Designing a nanobody against an EthD domain protein

This site asks a binder to handle two kinds of chemistry at once. Its strands and helices present oily side chains, which favor being covered, close to polar and charged groups, which need new partners if they lose contact with water. The target is an EthD domain-containing protein from Sphingomonadaceae, possibly one domain of it, and the binder is a nanobody. All structures and binding effects described here are computed, not measured.

Target sequence: MLKAVVLLRRKNDLTVDQFIDHYENRHVPLVREVLPTIGRYVRNYLDHTSVSAGRQEGDAPTPYFDVITELWFEDDAAYQAFVAALSDPEVSRRLQEDEERFLDRSIVQTYPVREYVA

Starting nanobody: QVQLVESGGGLVQAGGSLRLSCAASGRGSSNANMGWFRQAPGKEREFVAAILVLGDATYYADSVKGRFTISRDNAKNTVYLQMNSLKPEDTAVYYCAADHRLYAGPGSELYDYWGQGTQVTVSS

Here is the predicted structure of the unmutated complex.
Amino acid sequence: MLKAVVLLRRKNDLTVDQFIDHYENRHVPLVREVLPTIGRYVRNYLDHTSVSAGRQEGDAPTPYFDVITELWFEDDAAYQAFVAALSDPEVSRRLQEDEERFLDRSIVQTYPVREYVA
Amino acid sequence: QVQLVESGGGLVQAGGSLRLSCAASGRGSSNANMGWFRQAPGKEREFVAAILVLGDATYYADSVKGRFTISRDNAKNTVYLQMNSLKPEDTAVYYCAADHRLYAGPGSELYDYWGQGTQVTVSS
């Protein structure tokens, strides 16, 4: 089974609320339409006012990302179907065009992860 | 900024083999989907192969399936294209490309970073 965590930053001309609205109401439906074999699809929007870990004084830097998105595939078949869907240029084009509306694509980081649950 | 440097191109006879390398460096370079594209004179750049960060899944253009293999060496931060059973039609400048999105695919517009290219010439 595969899981990935994707760190994303909003496009610089969007507020956090505009970013969430687009992600949830435009991008998520598109992803579910064109990449239907993603099992769990979780967006963890960071509350920028509640985190200052590692900061003791001075200006807080602008956060590098606004959301941590989790993607999980139940089995290899689901993953291979996702890979196959991405090989379609029309799917890739639709996803790219929508991402350009709400993401800062210069700040995207994708990590395959090993998940441990107590 | 991801920086990409291709190497391994050259002149080879039809039926021969070459291995291209793409050394990646810079911030985020170990966390990128990687692809190979090629461009023959007077033609548009075309997709050859890609390898995803997630699960090392690979894609190939139909014209190279069964002959070319893309692979990644994470310790060296390098992507390879093993090209076997080369044909004169494989003659082109080969470009390495990189992208940080989860949804990498075969479109060249999906890749934000590009190398300078390496020439492959296959003689008959």

Numbering runs sequentially along each chain, with no antibody scheme. Every edit is in the binder's loops, CDR1, CDR2 or CDR3. Each candidate is made from, and compared with, the best design so far, called the current lead.

Problem. Candidate 1 carries Y103A in CDR3. Binder Tyr103 rests against target Leu35, Leu86, Leu95 and Glu99. What does alanine do here?

Solution. The modelled interaction gets weaker, and the edit is dropped. No reliable binding arrangement emerges, probably because a methyl group cannot cover the leucines that the ring reaches.

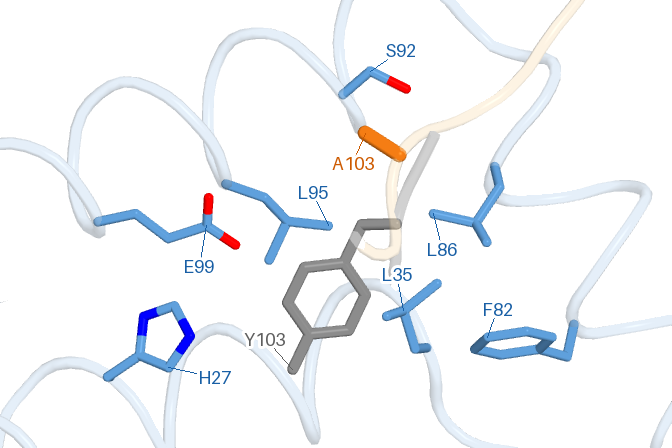
Y103A, with the old side chain gray, the new one orange and target residues blue, including Leu35, Leu86, Leu95 and Glu99. Dashes in these pictures mark polar contacts in a single prediction; only those that persist from model to model count as bonds in the text.

Problem. Candidate 2 is R101H+L102W in CDR3. Binder Arg101 touches target Gln96 and forms a salt bridge with Glu99, while lying near the positive Arg105. Binder Leu102 contacts target Val6, Leu71 and Phe82. How does the pair fare?

Solution. It comes out far ahead in the prediction and becomes the current lead. Trp102 keeps leucine's partners, adds target Leu35, Ile38 and Thr110, and hydrogen-bonds to Thr110 through its backbone. His101 hydrogen-bonds to target Arg105 and touches Val108, while binder Tyr103 gains hydrogen bonds to target Glu99 and the Gln96 backbone. A better-filled hydrophobic pocket and less charge repulsion may both contribute.

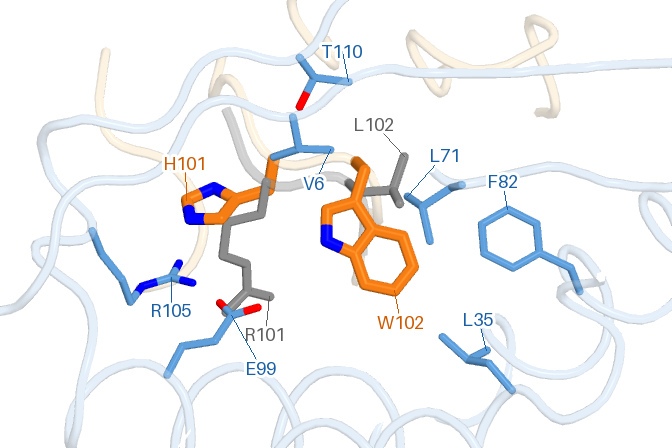
R101H+L102W among target Val6, Leu35, Leu71, Phe82, Glu99 and Arg105.

Problem. Candidate 3 makes G55I in CDR2, where the backbone of binder Gly55 hydrogen-bonds to target Tyr79. What follows from adding a side chain?

Solution. The calculation strongly disfavors it and cannot place the binder with confidence. The loop may need glycine's small size or its unusual backbone angles. Gly55 stays.

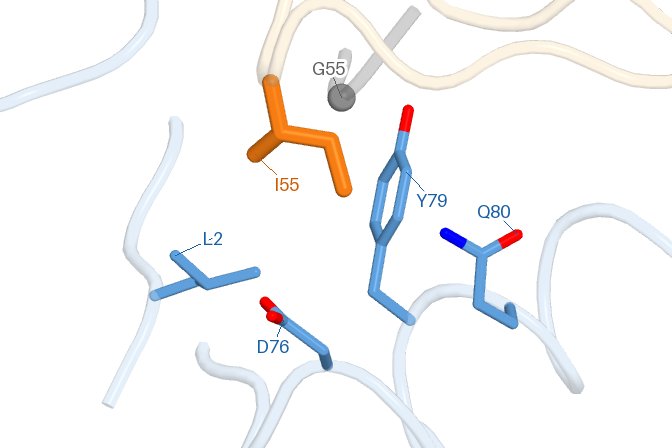
G55I beside target Leu2, Asp76, Tyr79 and Gln80.

Problem. Candidate 4 has E109Y in CDR3. Binder Glu109 uses its backbone to hydrogen-bond to target Gln96. How does tyrosine compare?

Solution. The prediction is about level, so the edit is not kept. Tyr109 retains that bond, adds others to target Ser92 and the Pro89 backbone, and leans on Arg93. These extra contacts bring no clear gain, perhaps because they only replace interactions with water.

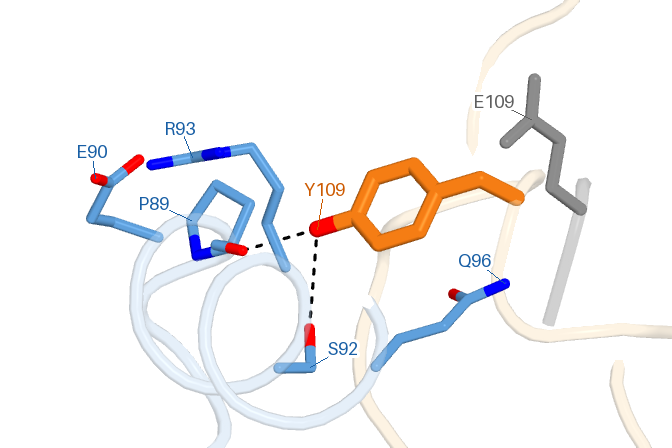
E109Y with target Pro89, Ser92, Arg93 and Gln96.

Problem. Candidate 5 combines W102L+P106R in CDR3. Binder Trp102 occupies the hydrophobic pocket, and binder Pro106 touches target Pro89. Which way does the prediction move?

Solution. The modelled interaction gets much weaker, and the current lead stands. Leu102 reaches only target Leu71 and Phe82, while Arg106 hydrogen-bonds to the backbone of target Ser87. An underfilled pocket is a plausible cause, though losing proline's rigidity could matter too.

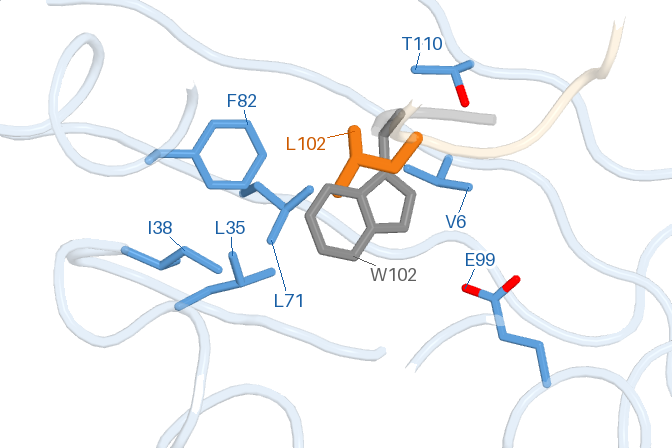
W102L among target Val6, Leu35, Ile38, Leu71 and Phe82.

Problem. Candidate 6 is V53F+A57I in CDR2. Binder Val53 lies against target Thr110 and Pro112. Binder Ala57 touches target Val83, and its backbone hydrogen-bonds to Tyr79. What do larger hydrophobic residues do?

Solution. They come out far behind in the prediction and are discarded. No dependable complex is found, which suggests that at least one position lacks room.

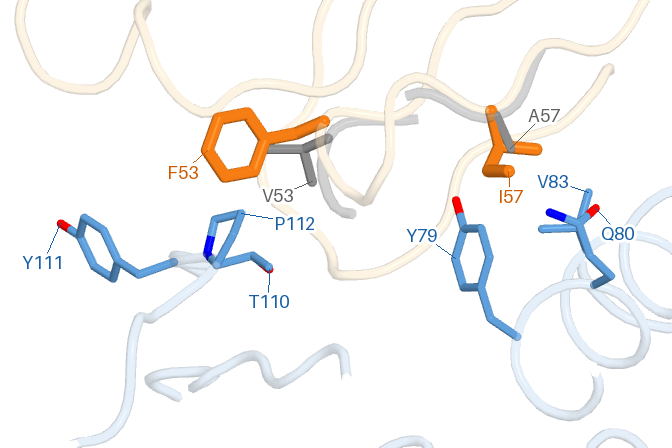
V53F+A57I laid onto the earlier pose, near target Tyr79, Val83, Thr110 and Pro112.

Problem. Candidate 7 carries L110D in CDR3, where binder Leu110 rests on target Gln96. What is the effect of a carboxylate?

Solution. It is favored by the calculation and joins the current lead. Asp110 hydrogen-bonds to target Ser92 and Gln96, so it probably suits this polar helix face better than leucine does. Some CDR2 contacts also rearrange, and binder Gly55 loses its bond to target Tyr79.

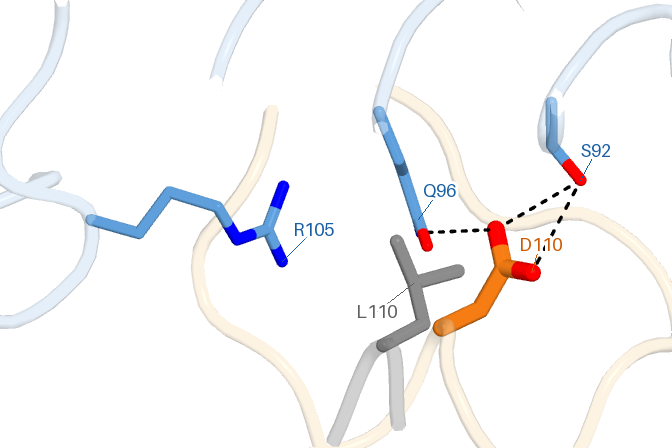
L110D with target Ser92, Gln96 and Arg105.

Problem. Candidate 8 has V53F+H101R. Binder Val53 touches target Pro112, while binder His101 now hydrogen-bonds to target Glu99 and contacts Val108. What happens?

Solution. The modelled interaction weakens sharply, and neither edit is kept. Phe53 still touches target Pro112. Arg101 sits near target Arg105 and forms no salt bridge with Glu99. Repulsion is a likely contributor, but the bulk of Phe53 may share the blame.

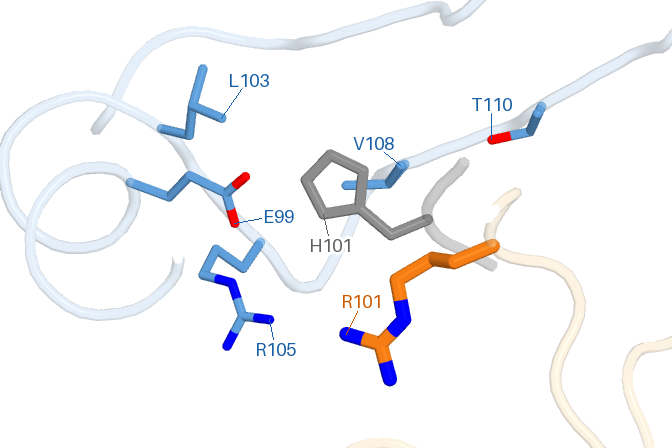
H101R near target Glu99, Arg105 and Val108.

Problem. Candidate 9 is W102I+D110S. Binder Trp102 contacts target Val6, Leu35, Ile38, Leu71 and Phe82, and binder Asp110 bonds to target Ser92 and Gln96. How do smaller residues compare?

Solution. They fall behind in the prediction, leaving the current lead in place. The binder shifts, with Ile102 meeting target Val6, Leu8, Glu99 and Leu103, and Ser110 bonding only to target Gln96. Leaving much of the pocket and losing the Ser92 bond could each carry a cost.

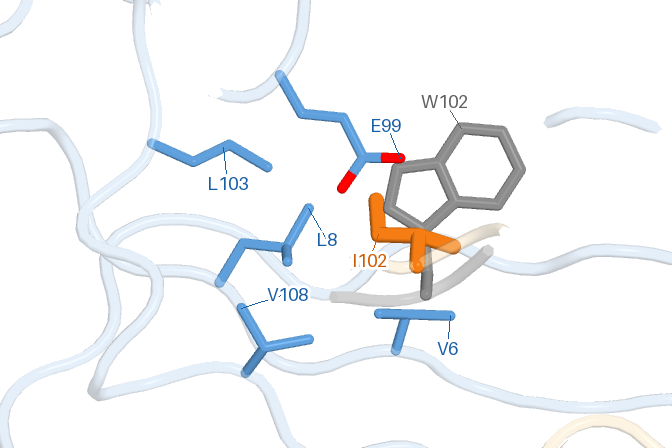
W102I with the old binder laid onto the new pose, near target Val6, Leu8, Glu99 and Leu103.

Problem. Candidate 10 makes N31L+V53L+A57V. Binder Asn31, in CDR1, only grazes target Thr110, Tyr111 and Pro112. Binder Val53 meets target Pro112, and binder Ala57 meets target Tyr79 and Val83. What does the added hydrocarbon do?

Solution. The calculation heavily disfavors the set and finds no convincing placement, so it is dropped. As in candidate 6, crowding at binder positions 53 or 57 is a possible cause.

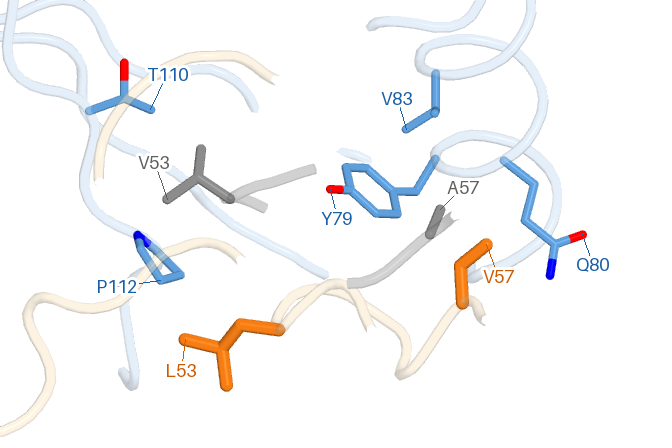
V53L+A57V beside target Tyr79, Val83, Thr110 and Pro112.

Problem. Candidate 11 carries V53H+Y103R. Binder Val53 touches target Pro112. Binder Tyr103 lies against target Phe82, Leu86, Ser92, Leu95 and Gln96, and hydrogen-bonds to Glu99. How does this pair do?

Solution. It lands far behind in the prediction, without a trustworthy complex, and is set aside. Arginine could in principle pair with target Glu99, but probably replaces the ring's packing poorly. His53 may also interfere.

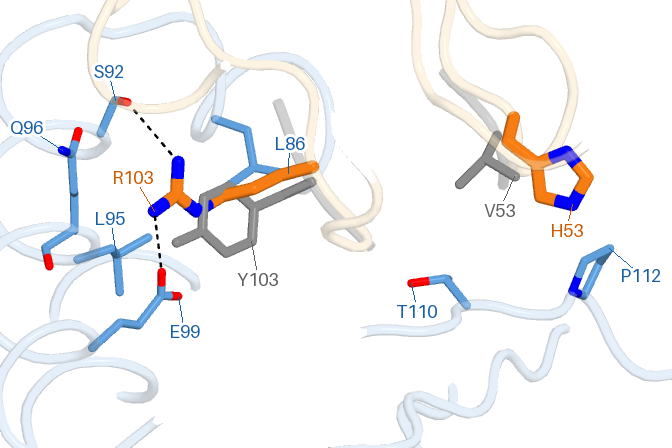
V53H+Y103R with target Leu86, Leu95, Glu99 and Pro112.

Problem. Candidate 12 is H101G+W102L+D110L. Binder His101 contacts target Glu99 and Val108, binder Trp102 sits in the pocket, and binder Asp110 bonds to target Ser92 and Gln96. What is the result?

Solution. The modelled interaction becomes far weaker, and the current lead is unchanged. Gly101 hardly reaches the target, Leu102 lies against target Val6, Leu8 and Glu99, and Leu110 cannot make aspartate's side-chain hydrogen bonds. Any of these losses could contribute.

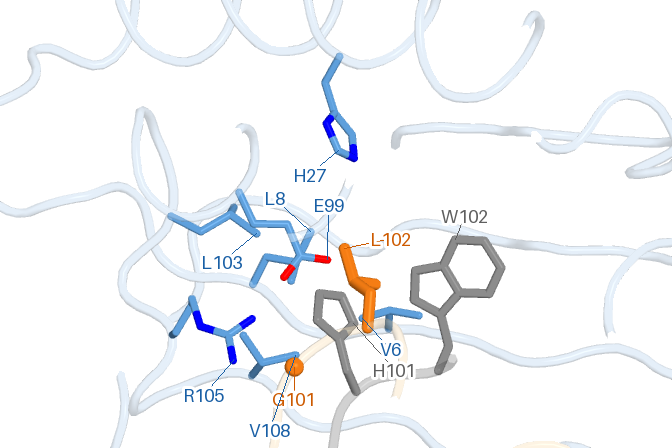
H101G+W102L near target Val6, Leu8, Glu99, Arg105 and Val108.

Problem. Candidate 13 combines N31I+W102F+E109S. Binder Trp102 fills the pocket, while binder Asn31 and Glu109 make only glancing contact, around target Tyr111 and Gln96 respectively. Where does it land?

Solution. It roughly ties in the prediction and is not adopted. Phe102 keeps tryptophan's pocket partners and backbone bond, Ile31 touches target Tyr111, and Ser109 hydrogen-bonds to target Gln96. Another aromatic ring thus seems acceptable in the pocket, although the other edits could mask a cost.

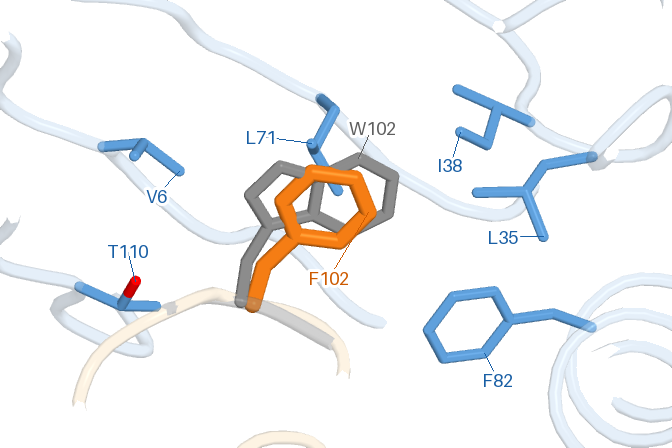
W102F among target Val6, Leu35, Ile38, Leu71 and Phe82.

Problem. Candidate 14 has L54G+Y59V+D110N. In CDR2, binder Leu54 contacts target Leu2, Ala4 and Phe73, with a backbone bond to Tyr79, and binder Tyr59 touches target Ser87. Binder Asp110 bonds to target Ser92 and Gln96. How does the calculation respond?

Solution. It strongly disfavors the candidate, which has no well-defined binding position and is dropped. Glycine removes the side chain covering a hydrophobic patch and may loosen the loop, but its effect is not isolated.

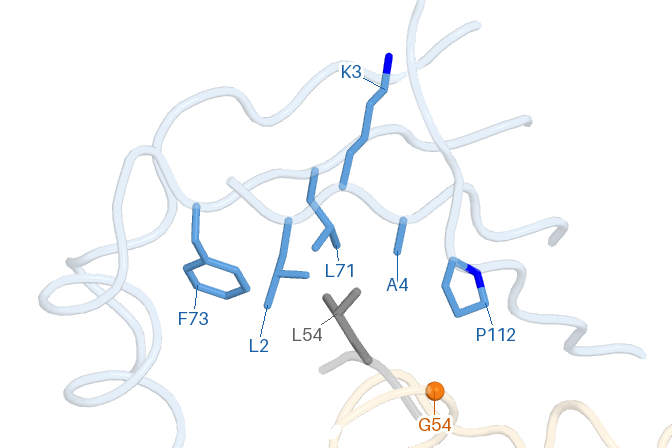
L54G laid onto the earlier pose, near target Leu2, Ala4 and Phe73.

Problem. Candidate 15 is L52F+L54P+P106S. Binder Leu52, in CDR2, touches target Leu86, binder Leu54 covers the patch around target Ala4, and binder Pro106 meets target Ser87 and Pro89. What do these edits bring?

Solution. The candidate trails far behind in the prediction, with no reliable fit, and the current lead stays. Proline lacks a backbone NH and restricts loop shape, so Pro54 might disrupt the bond to target Tyr79. The other edits may also hurt.

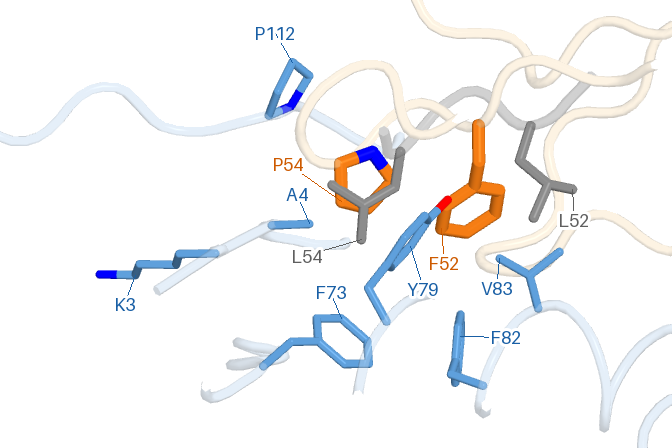
L52F+L54P with target Ala4, Phe73, Tyr79, Phe82 and Val83.

Problem. Candidate 16 carries L54I+Y59M+A104T. Binder Leu54 covers that same patch, binder Tyr59 touches target Ser87, and binder Ala104, in CDR3, brushes target Leu86. How does it compare?

Solution. The modelled interaction gets stronger, and all three edits enter the current lead. Ile54 contacts target Ala4 and Thr110 and keeps the backbone bond to Tyr79. Met59 still touches target Ser87, Thr104 makes little contact, and binder Trp102 now reaches target Val31 as well. Subtle repacking is possible, but the contacts do not clearly explain the gain.

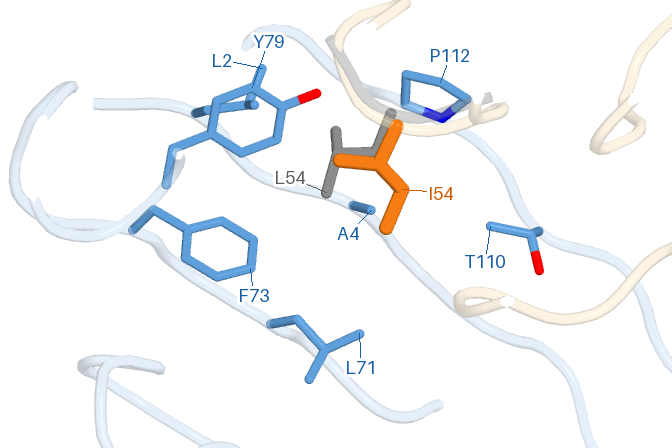
L54I beside target Leu2, Ala4, Phe73, Tyr79 and Thr110.

The best design overall is candidate 16, which differs from the start by L54I+Y59M+R101H+L102W+A104T+L110D. It comes out far ahead of the starting nanobody in the prediction, and its interface is modelled with confidence.

Final nanobody: QVQLVESGGGLVQAGGSLRLSCAASGRGSSNANMGWFRQAPGKEREFVAAILVIGDATMYADSVKGRFTISRDNAKNTVYLQMNSLKPEDTAVYYCAADHHWYTGPGSEDYDYWGQGTQVTVSS

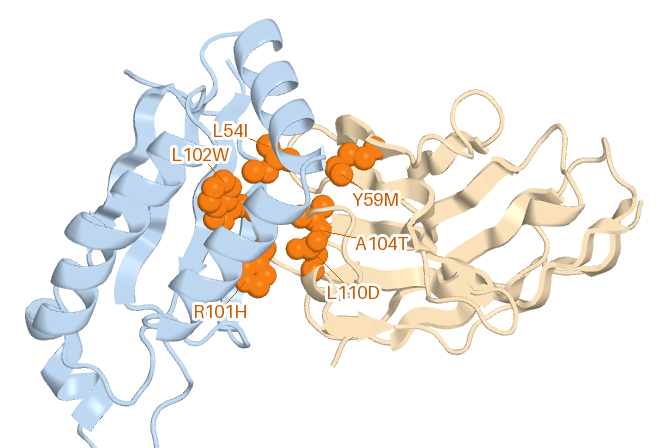
The final complex, with the target pale blue, the binder pale orange and side chains that differ from the start as orange spheres.

For this target, the predictions favor an interface built on aromatic residues in CDR3. Binder position 102 suits tryptophan, or possibly phenylalanine, in the pocket lined by target Val6, Leu35, Ile38, Leu71 and Phe82. Binder Tyr103 serves both kinds of chemistry, covering target leucines with its ring while hydrogen-bonding to Glu99. At the polar edge, the calculation favors binder Asp110 facing target Ser92 and Gln96, and the leading designs place binder His101 beside target Arg105.

In CDR2, the favored designs have a branched hydrophobic residue at 54 and keep the compact Val53, Gly55 and Ala57. Binder position 109, in CDR3, appears tolerant. The clearest things to avoid are alanine at 103 and isoleucine at 55, each tested alone. Combined edits also argue, less directly, against aliphatic residues at 102, arginine at 101, extra bulk at 53 or 57, glycine or proline at 54, and replacing Pro106.